# Designing a minibinder against a bacterial HTH gntR-type domain-containing protein

Target sequence: MADAALPPATDKMPRYLQVAADLRDAIGAGDYADGRQFPTETLLCETYHASRFTIREALKRLQAEGLIARKRGSGTTVQPAAARGGALHQPMGNVGELLQYARDSTVVYAEHECGPLPAIVGDQIEGEASGQWRCFYGIRRRPSDALPIATTRAYFHERLGHAIDQLDLSAGTLFSQIERLAGVSIGRVTQDIQAVAADTGTAVALEVEEDTPVLRIIRCYLDPKGRLYEISVSHHPGNRFAYAMHIDLDI

Starting binder sequence: GRRRRRRRLRVDTNIRGTDARGRPFNVRFESEIEYDDDTDLEAILEYHVPRALAAAARQLLRARR

The predicted pose of the binder on its target:
């Protein structure tokens, strides 16, 4: 939860979040590089003058963020990538915080000239890409500091008619509005995910350097009969949505 | 407004890339997400991306066996 999901900057932030933030900063600074031991729960309780429950809640958050691993009988270790320091992580620790962050972000769209559709659409979606499209562009920003977290180019097929003219370009996702305004129901989404180097326009919009790795996501939104109504192309800087995940291979 | 209703959406995912030796790879799979009809679907799909990457990683690791 980059600052958008954390309590506002107040002196009333829950204690476990304060502890987690302090430890996160120390990990990011490289304080545990090269196999240095992470403090025990007992030492953390003493250092922070905090209950064991508070310390455990802070550690659960760091573990969910992938910064530490906890092993029974062996204590807590900083994950090797985090131990090198300098890693930029989203401050979010769990699914609920991610959904809250996404709900709180903002995007304002503007209509742009519609260039050619993404080539992969013609390769993957039979027959439905023909015709006239209208194109909208927006930058999704975190509400706390307006940091760009994604760009989106949205294409709407002109068969949607006057619904496109009725879009509120500042009121959240354009898809939800179109579904209501045009009376369409989406039953299937295709998505194509690829890491690409940011071109100049994407780099400027996301406030990253040109050629920065970004995740490009191309989505086609189809009704239950397979008719294509919307295409979106979005770019996500890897250093702003990178998340460590727990993967259990014994499933 | 209408009471919150859970909706289901089928998502076909194609993850493309190149491996350490420069060879292309392509992992394809289907998934289903469930959401309330007043939820920002595009935001939910953005959350789905890390989970899709984890699912692809599991498929690749199992395929080594």
């Amino acid at each position: 939860m980059a600052d958008a999901a954390l309590p506002p900057a107040t002196d009333k932030m829950p204690r476990y979040l304060q502890v987690a933030a302090d430890l996160r900063d120390a990990i990011g600074a490289g304080d545990y590089a090269d196999g240095r031991q992470f403090p025990t729960e007992t030492l953390l309780c003493e250092t922070y003058h905090a209950s064991r429950f508070t310390i455990r809640e802070a550690l659960k958050r760091l573990q969910a963020e992938g910064l530490i691993a906890r092993k029974r009988g062996s204590g807590t270790t900083v994950q090797p990538a985090a131990a090198r320091g300098g890693a930029l992580h989203q401050p979010m620790g769990n699914v609920g915080e991610l959904l809250q962050y996404a709900r709180d972000s903002t995007v304002v769209y503007a209509e742009h000239e519609c260039g050619p559709l993404p080539a992969i659409v013609g390769d993957q979606i039979e027959g439905e890409a023909s015709g006239q499209w209208r194109c909208f562009y927006g930058i999704r920003r975190r509400p706390s500091d307006a940091l760009p977290i994604a760009t989106t180019r949205a294409y709407f097929h002109e068969r949607l008619g006057h619904a496109i003219d009725q879009l509120d370009l500042s009121a959240g996702t354009l898809f939800s509005q179109i579904e209501r305004l045009a009376g369409v129901s989406i039953g299937r989404v295709t998505q194509d995910i690829q890491a690409v180097a940011a071109d100049t326009g994407t780099a400027v919009a996301l406030e990253v350097e040109e050629d920065t790795p970004v995740l490009r996501i191309i989505r086609c939104y189809l009704d239950p009969k397979g008719r294509l109504y919307e295409i979106s192309v979005s770019h996500h800087p890897g250093n702003r949505f990178a998340y460590a995940m727990h993967i259990d291979l014994d499933i | 407004g209408r009471r919150r209703r859970r909706r289901r959406l089928r998502v076909d995912t194609n993850i493309r890339g190149t491996d350490a030796r420069g060879r292309p790879f392509n992992v394809r799979f289907e998934s289903e997400i469930e959401y309330d009809d007043d939820t920002d679907l595009e935001a939910i799909l953005e959350y789905h991306v890390p989970r899709a990457l984890a699912a692809a990683a599991r498929q690749l690791l199992r395929a080594r066996r």

The target is a bacterial HTH gntR-type domain-containing protein, and the binder is a 65-residue miniprotein. In the starting model, the binder's first strand pairs with target residues Gly187 to Ile193 through backbone hydrogen bonds. Its helix lies against a neighbouring target surface that includes Phe175, Ile217, Arg219 and Tyr221.

All structures and binding outcomes here are computed, and none has been checked by experiment. Each design makes replacements in the baseline, meaning the best binder so far.

## 1. N14M/E42K

Binder Asn14 pairs with the target strand and hydrogen-bonds to its Asp192, while Glu42 in the binder helix rests against target Thr173. It would seem that N14M/E42K leaves predicted affinity lower, so the starting design remains the baseline.

Met14 keeps the backbone pairing but loses the bond to Asp192. Lys42 touches target Phe175 and brings a positive charge near target Arg140. Either the missing bond or the repulsion could be responsible.

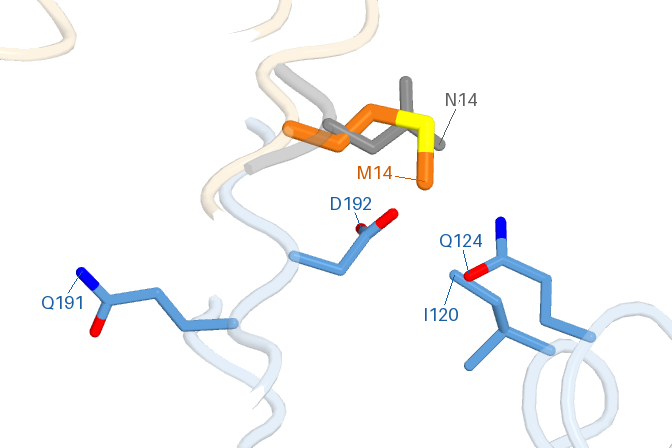
N14M, with the old side chain in gray overlaid on the new pose, the new one in orange, and target residues including Gln191 and Asp192 in blue. Each close-up shows one of several predicted models, with close polar atoms joined by dashes; the text follows the consensus of the predictions, so the two can differ.

## 2. E46D

Glu46, in the binder helix, forms a salt bridge with target Arg219. E46D makes the design a stronger binder in the prediction and is carried forward.

Asp46 keeps the bridge with a side chain one carbon shorter. The binder settles differently, bringing its Ala43 against target Tyr101 and giving up contacts with target Gly187 and Thr173. The shorter acid may let the helix sit more favorably.

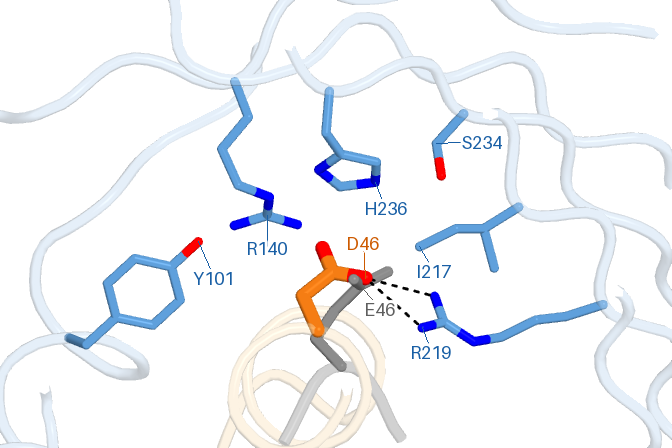
E46D with target Tyr101, Arg140, Arg219 and His236.

## 3. D46L/Y47F

Binder Asp46 holds the salt bridge to target Arg219, and its neighbour Tyr47 leans on target Leu98. Predicted binding strength for D46L/Y47F seems lower than for the baseline.

Leu46 meets target His236 and Phe241, while Phe47 touches target Met92 and Leu98. These nonpolar contacts probably fail to repay the lost salt bridge, although the two replacements are not tested separately.

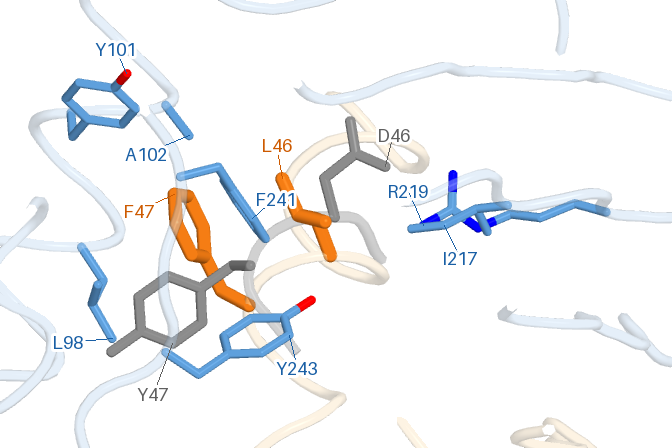
D46L/Y47F with target Leu98, Arg219, Phe241 and Tyr243.

## 4. R28Y

Arg28, on the binder's second strand, has no lasting contact with the target. The computed binding call for R28Y is essentially no change, and the baseline stands.

Tyr28 does not engage the target either, which likely explains why trading a charge for a ring matters so little.

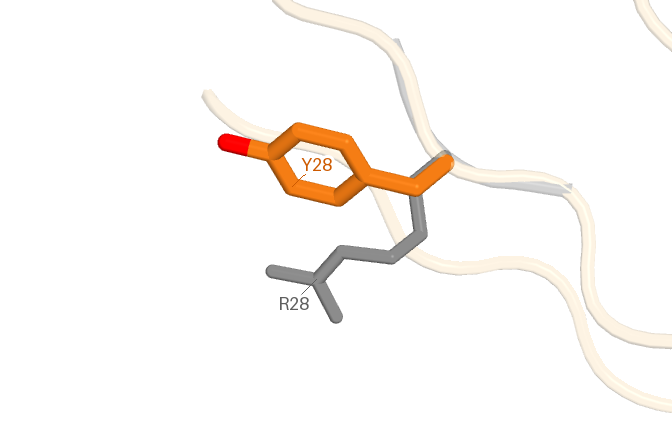
R28Y, with the old binder overlaid on the new pose and no target residue near enough to draw.

## 5. R8T/Y47T

Binder Arg8 sits on the first strand without a stable target partner, while Tyr47 contacts target Leu98. It would seem that R8T/Y47T leaves predicted affinity about where it was, so neither replacement is kept.

Thr8 also stays free, and Thr47 touches target Tyr101. As the binder moves, its Glu42 gains a salt bridge to target Arg140 and its Ala43 leaves Tyr101. These gains and losses may cancel.

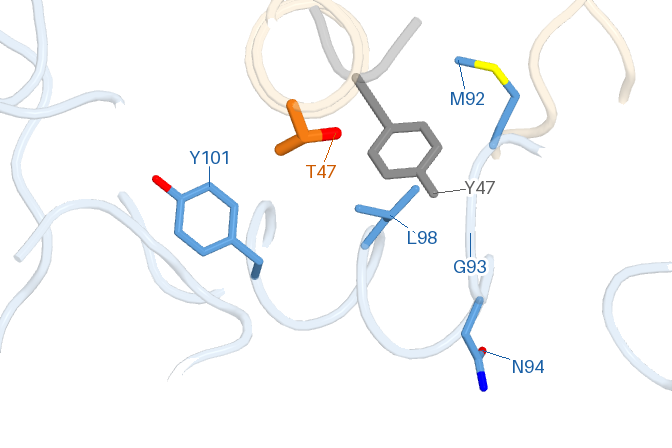
Y47T with target Met92, Leu98 and Tyr101.

## 6. Y47W

Binder Tyr47, which lies against target Leu98, is now exchanged for a larger aromatic residue. Y47W leaves the design an about equally good binder in the model and is not kept.

Trp47 spans target Leu98 and Tyr101, while binder Ala43 loses its contact with the latter. Position 47 appears to accept side chains of quite different sizes.

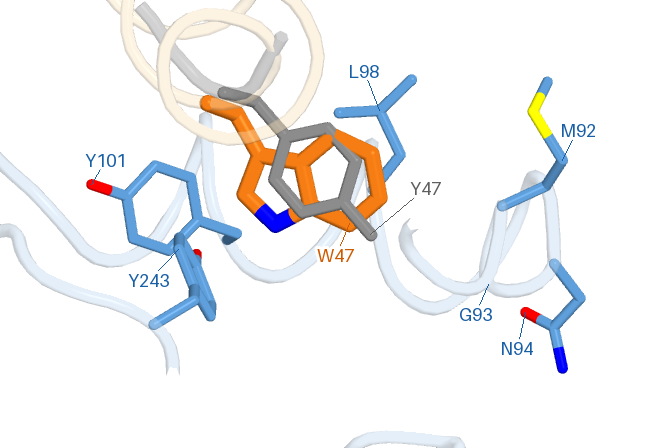
Y47W with target Met92, Leu98, Tyr101 and Tyr243.

## 7. R16Y/A43F

Binder Arg16, on the first strand, forms a salt bridge with target Asp192 and a hydrogen bond with Gln194. Binder Ala43 fits against target Tyr101 and Ala102. Modelled binding strength for R16Y/A43F seems lower than for the baseline.

Tyr16 retains backbone pairing but loses those polar links. Phe43 reaches additionally to target Leu98 and Arg140, and binder Val49 comes away from target Ile193. Lost charge pairing or a helix displaced by the ring could each account for the result.

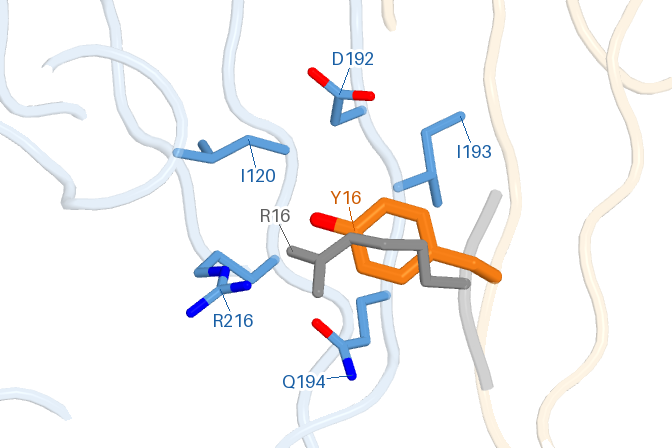
R16Y with target Asp192, Ile193, Gln194 and Arg216.

## 8. R10Y/T13L

On the binder's first strand, Arg10 pairs with the backbone of target Val189, and Thr13 hydrogen-bonds to target Gln191. The predicted binding call for R10Y/T13L is a large loss.

Tyr10 keeps its pairing and lies along target Arg188. Leu13 touches target Gln191 and Ile193, but its side chain cannot hydrogen-bond. Binder Asn14 also loses its bond to target Asp192. Disrupted polar contacts are a plausible cause, though neither replacement can be singled out.

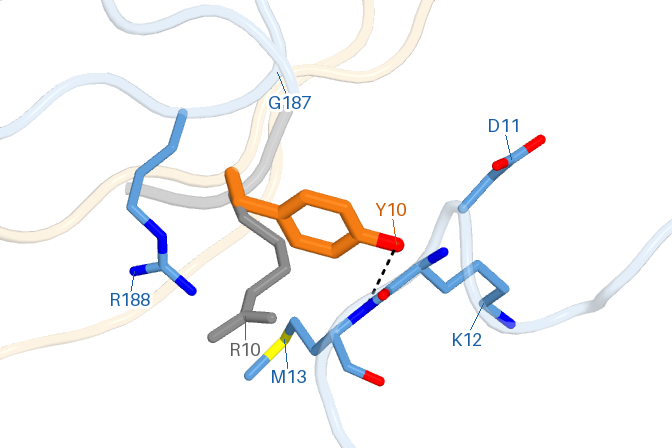
R10Y near target Gly187 and Arg188, with the old binder overlaid on the new pose.

## 9. L45E

Leu45, in the binder helix, nestles against target Arg219 and Tyr221. It would seem that L45E leaves predicted affinity far lower.

Glu45 finds no stable partner, and the binder shifts, separating its Ala43 from target Tyr101. Although Arg219 is positively charged, this spot apparently needs nonpolar bulk. Burying a carboxylate costs the water around it, and no salt bridge forms here to compensate.

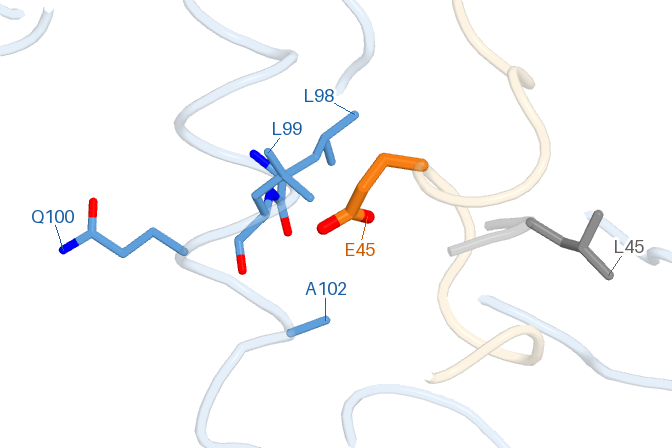
L45E near target Leu98, Leu99 and Ala102, with the old binder overlaid on the new pose.

## 10. V49F

Binder Val49, a helical turn further on, sits against target Ile193 and Ile217. V49F is predicted to leave the design a much weaker binder.

Phe49 keeps Ile193 but trades Ile217 for target Tyr243, and the binder is repositioned. Both side chains are hydrophobic, so the likely problem is a ring too large for the space that valine fills.

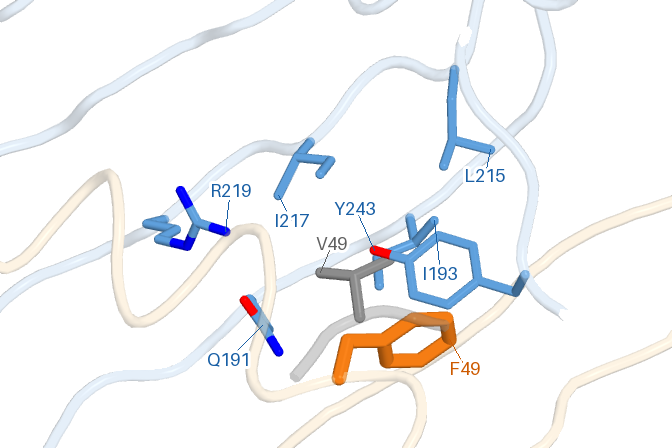
V49F with target Ile193, Leu215, Ile217 and Tyr243.

## 11. R6E/D46S

Binder Arg6 has no persistent contact in this baseline, whereas Asp46 pairs with target Arg219. Computed binding strength for R6E/D46S seems lower than for the baseline.

Glu6 remains unengaged, and Ser46 offers Arg219 a hydrogen bond in place of the salt bridge. Together with design 3, this suggests that negative charge matters at position 46, although both designs include another replacement.

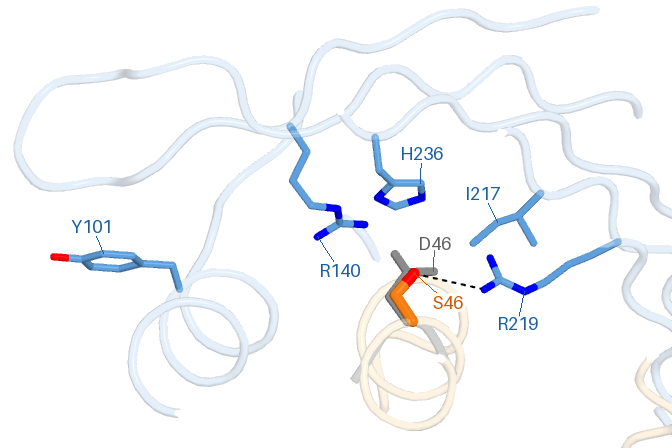
D46S with target Ile217, Arg219 and His236.

## 12. E32L/A55R

Neither Glu32 on the binder's second strand nor Ala55 in its helix consistently touches the target. The predicted binding call for E32L/A55R is a gain, and both replacements join E46D in the baseline.

Leu32 forms backbone hydrogen bonds with target Leu88 and Gln90 and rests against His89, so the binder now pairs with a second target strand. Arg55 hydrogen-bonds to the backbone of target Gly28 and Gly86 and touches Ala29. Binder Glu30 also gains a salt bridge to target Arg188. The broader interface probably explains the gain, but the credit cannot be divided between the replacements.

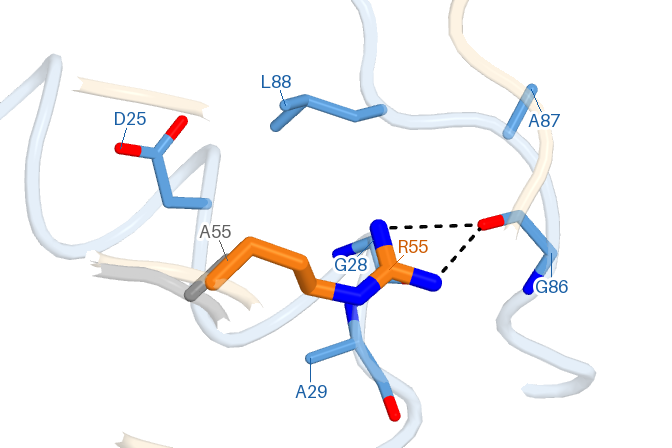
A55R near target Gly28, Ala29 and Gly86, with the old binder overlaid on the new pose.

## 13. R55H/R58D

In the binder helix, Arg55 bonds to target Gly28 and Gly86, and Arg58 forms a salt bridge with target Asp22. It would seem that R55H/R58D leaves expected affinity roughly where it was, so the baseline stands.

His55 keeps the bond to Gly86 and touches target Leu88, while Asp58 has no lasting partner. The bridge to Asp22 appears dispensable, perhaps because water competes well for these charges.

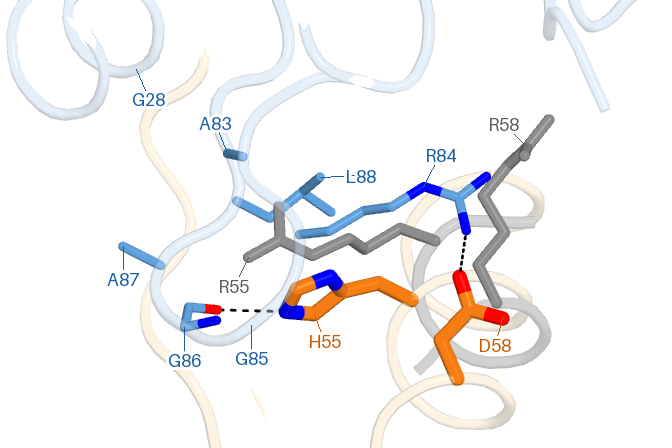
R55H/R58D with target Gly28, Arg84, Gly86 and Leu88.

## 14. R55H

Here binder Arg55, the partner of target Gly28, Ala29 and Gly86, is replaced alone. R55H leaves the design a comparably good binder in the prediction, and arginine stays.

His55 lies against target Gly28 and Leu88 without the hydrogen bonds. Those bonds therefore seem unnecessary for retaining the gain of design 12, though contact at this position may still help.

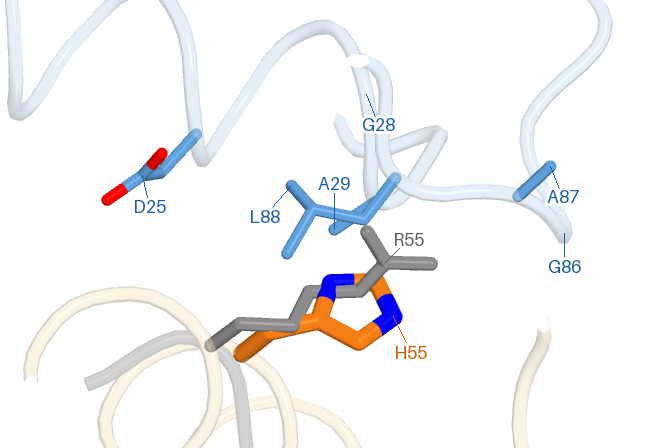
R55H with target Gly28, Ala29, Gly86 and Leu88.

## 15. L9H/D37P

Leu9, on the binder's first strand, lies across target Ile186, Arg188 and Val189. Asp37, in a binder loop, only grazes target Ser176. Predicted binding strength for L9H/D37P seems lower than for the baseline.

His9 retains only Ile186, and Pro37 makes no regular contact. Poorer hydrophobic packing at position 9 is a likely cause, but proline could also constrain the loop unfavorably.

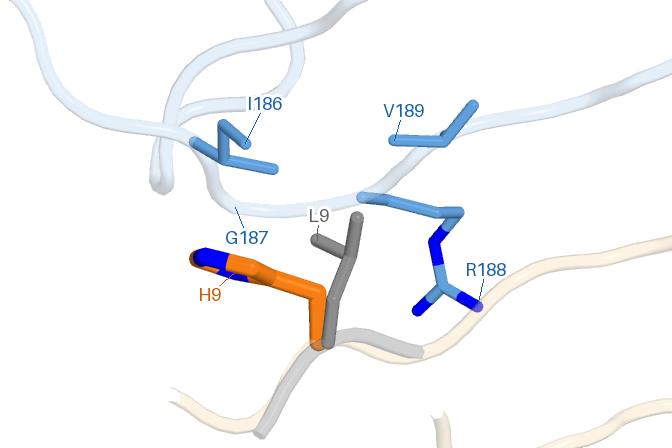
L9H with target Ile186, Gly187, Arg188 and Val189.

## 16. Y47M

In the current baseline, binder Tyr47 hydrogen-bonds to target Glu97 and contacts target Leu98 and Tyr101. The computed binding call for Y47M is no appreciable change, so tyrosine stays.

Met47 loses Glu97 but preserves the contacts with Leu98 and Tyr101. In keeping with designs 5 and 6, this patch does not seem to require tyrosine.

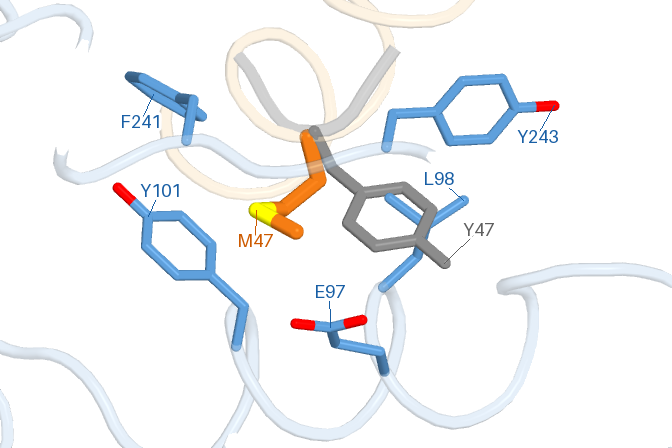
Y47M with target Glu97, Leu98 and Tyr101.

## What this target wants from a binder

The best binder overall is design 12, which carries E32L/E46D/A55R and is predicted to bind far better than the starting design, with a confidently modelled interface.

Final binder sequence: GRRRRRRRLRVDTNIRGTDARGRPFNVRFESLIEYDDDTDLEAILDYHVPRALARAARQLLRARR

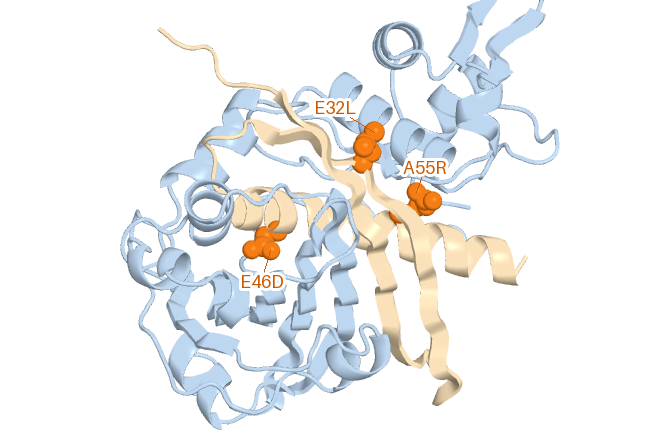
The final complex, with the target in pale blue, the binder in pale orange, and side chains that differ from the start as orange spheres.

The predictions favor a first strand that pairs with target Val189 to Ile193. It carries a hydrophobic Leu9, hydrogen-bonding Thr13 and Asn14, and charged Asp12 and Arg16, which face target Arg188 and Asp192 respectively. The evidence for positions 9, 13, 14 and 16 comes from paired replacements, and that for position 12 from contacts alone. The best design also pairs its second strand with target Leu88 to Gln90.

In the binder helix, the predictions favor a nonpolar leucine at 45, a short acid at 46 for target Arg219, and a compact hydrophobic residue at 49. Binder positions 28, 47, 55 and 58 look more forgiving.

The models argue most clearly against an acid at 45 or a large ring at 49. More tentatively, they argue against removing the charge at 46 or exchanging the first strand's polar contacts for nonpolar bulk.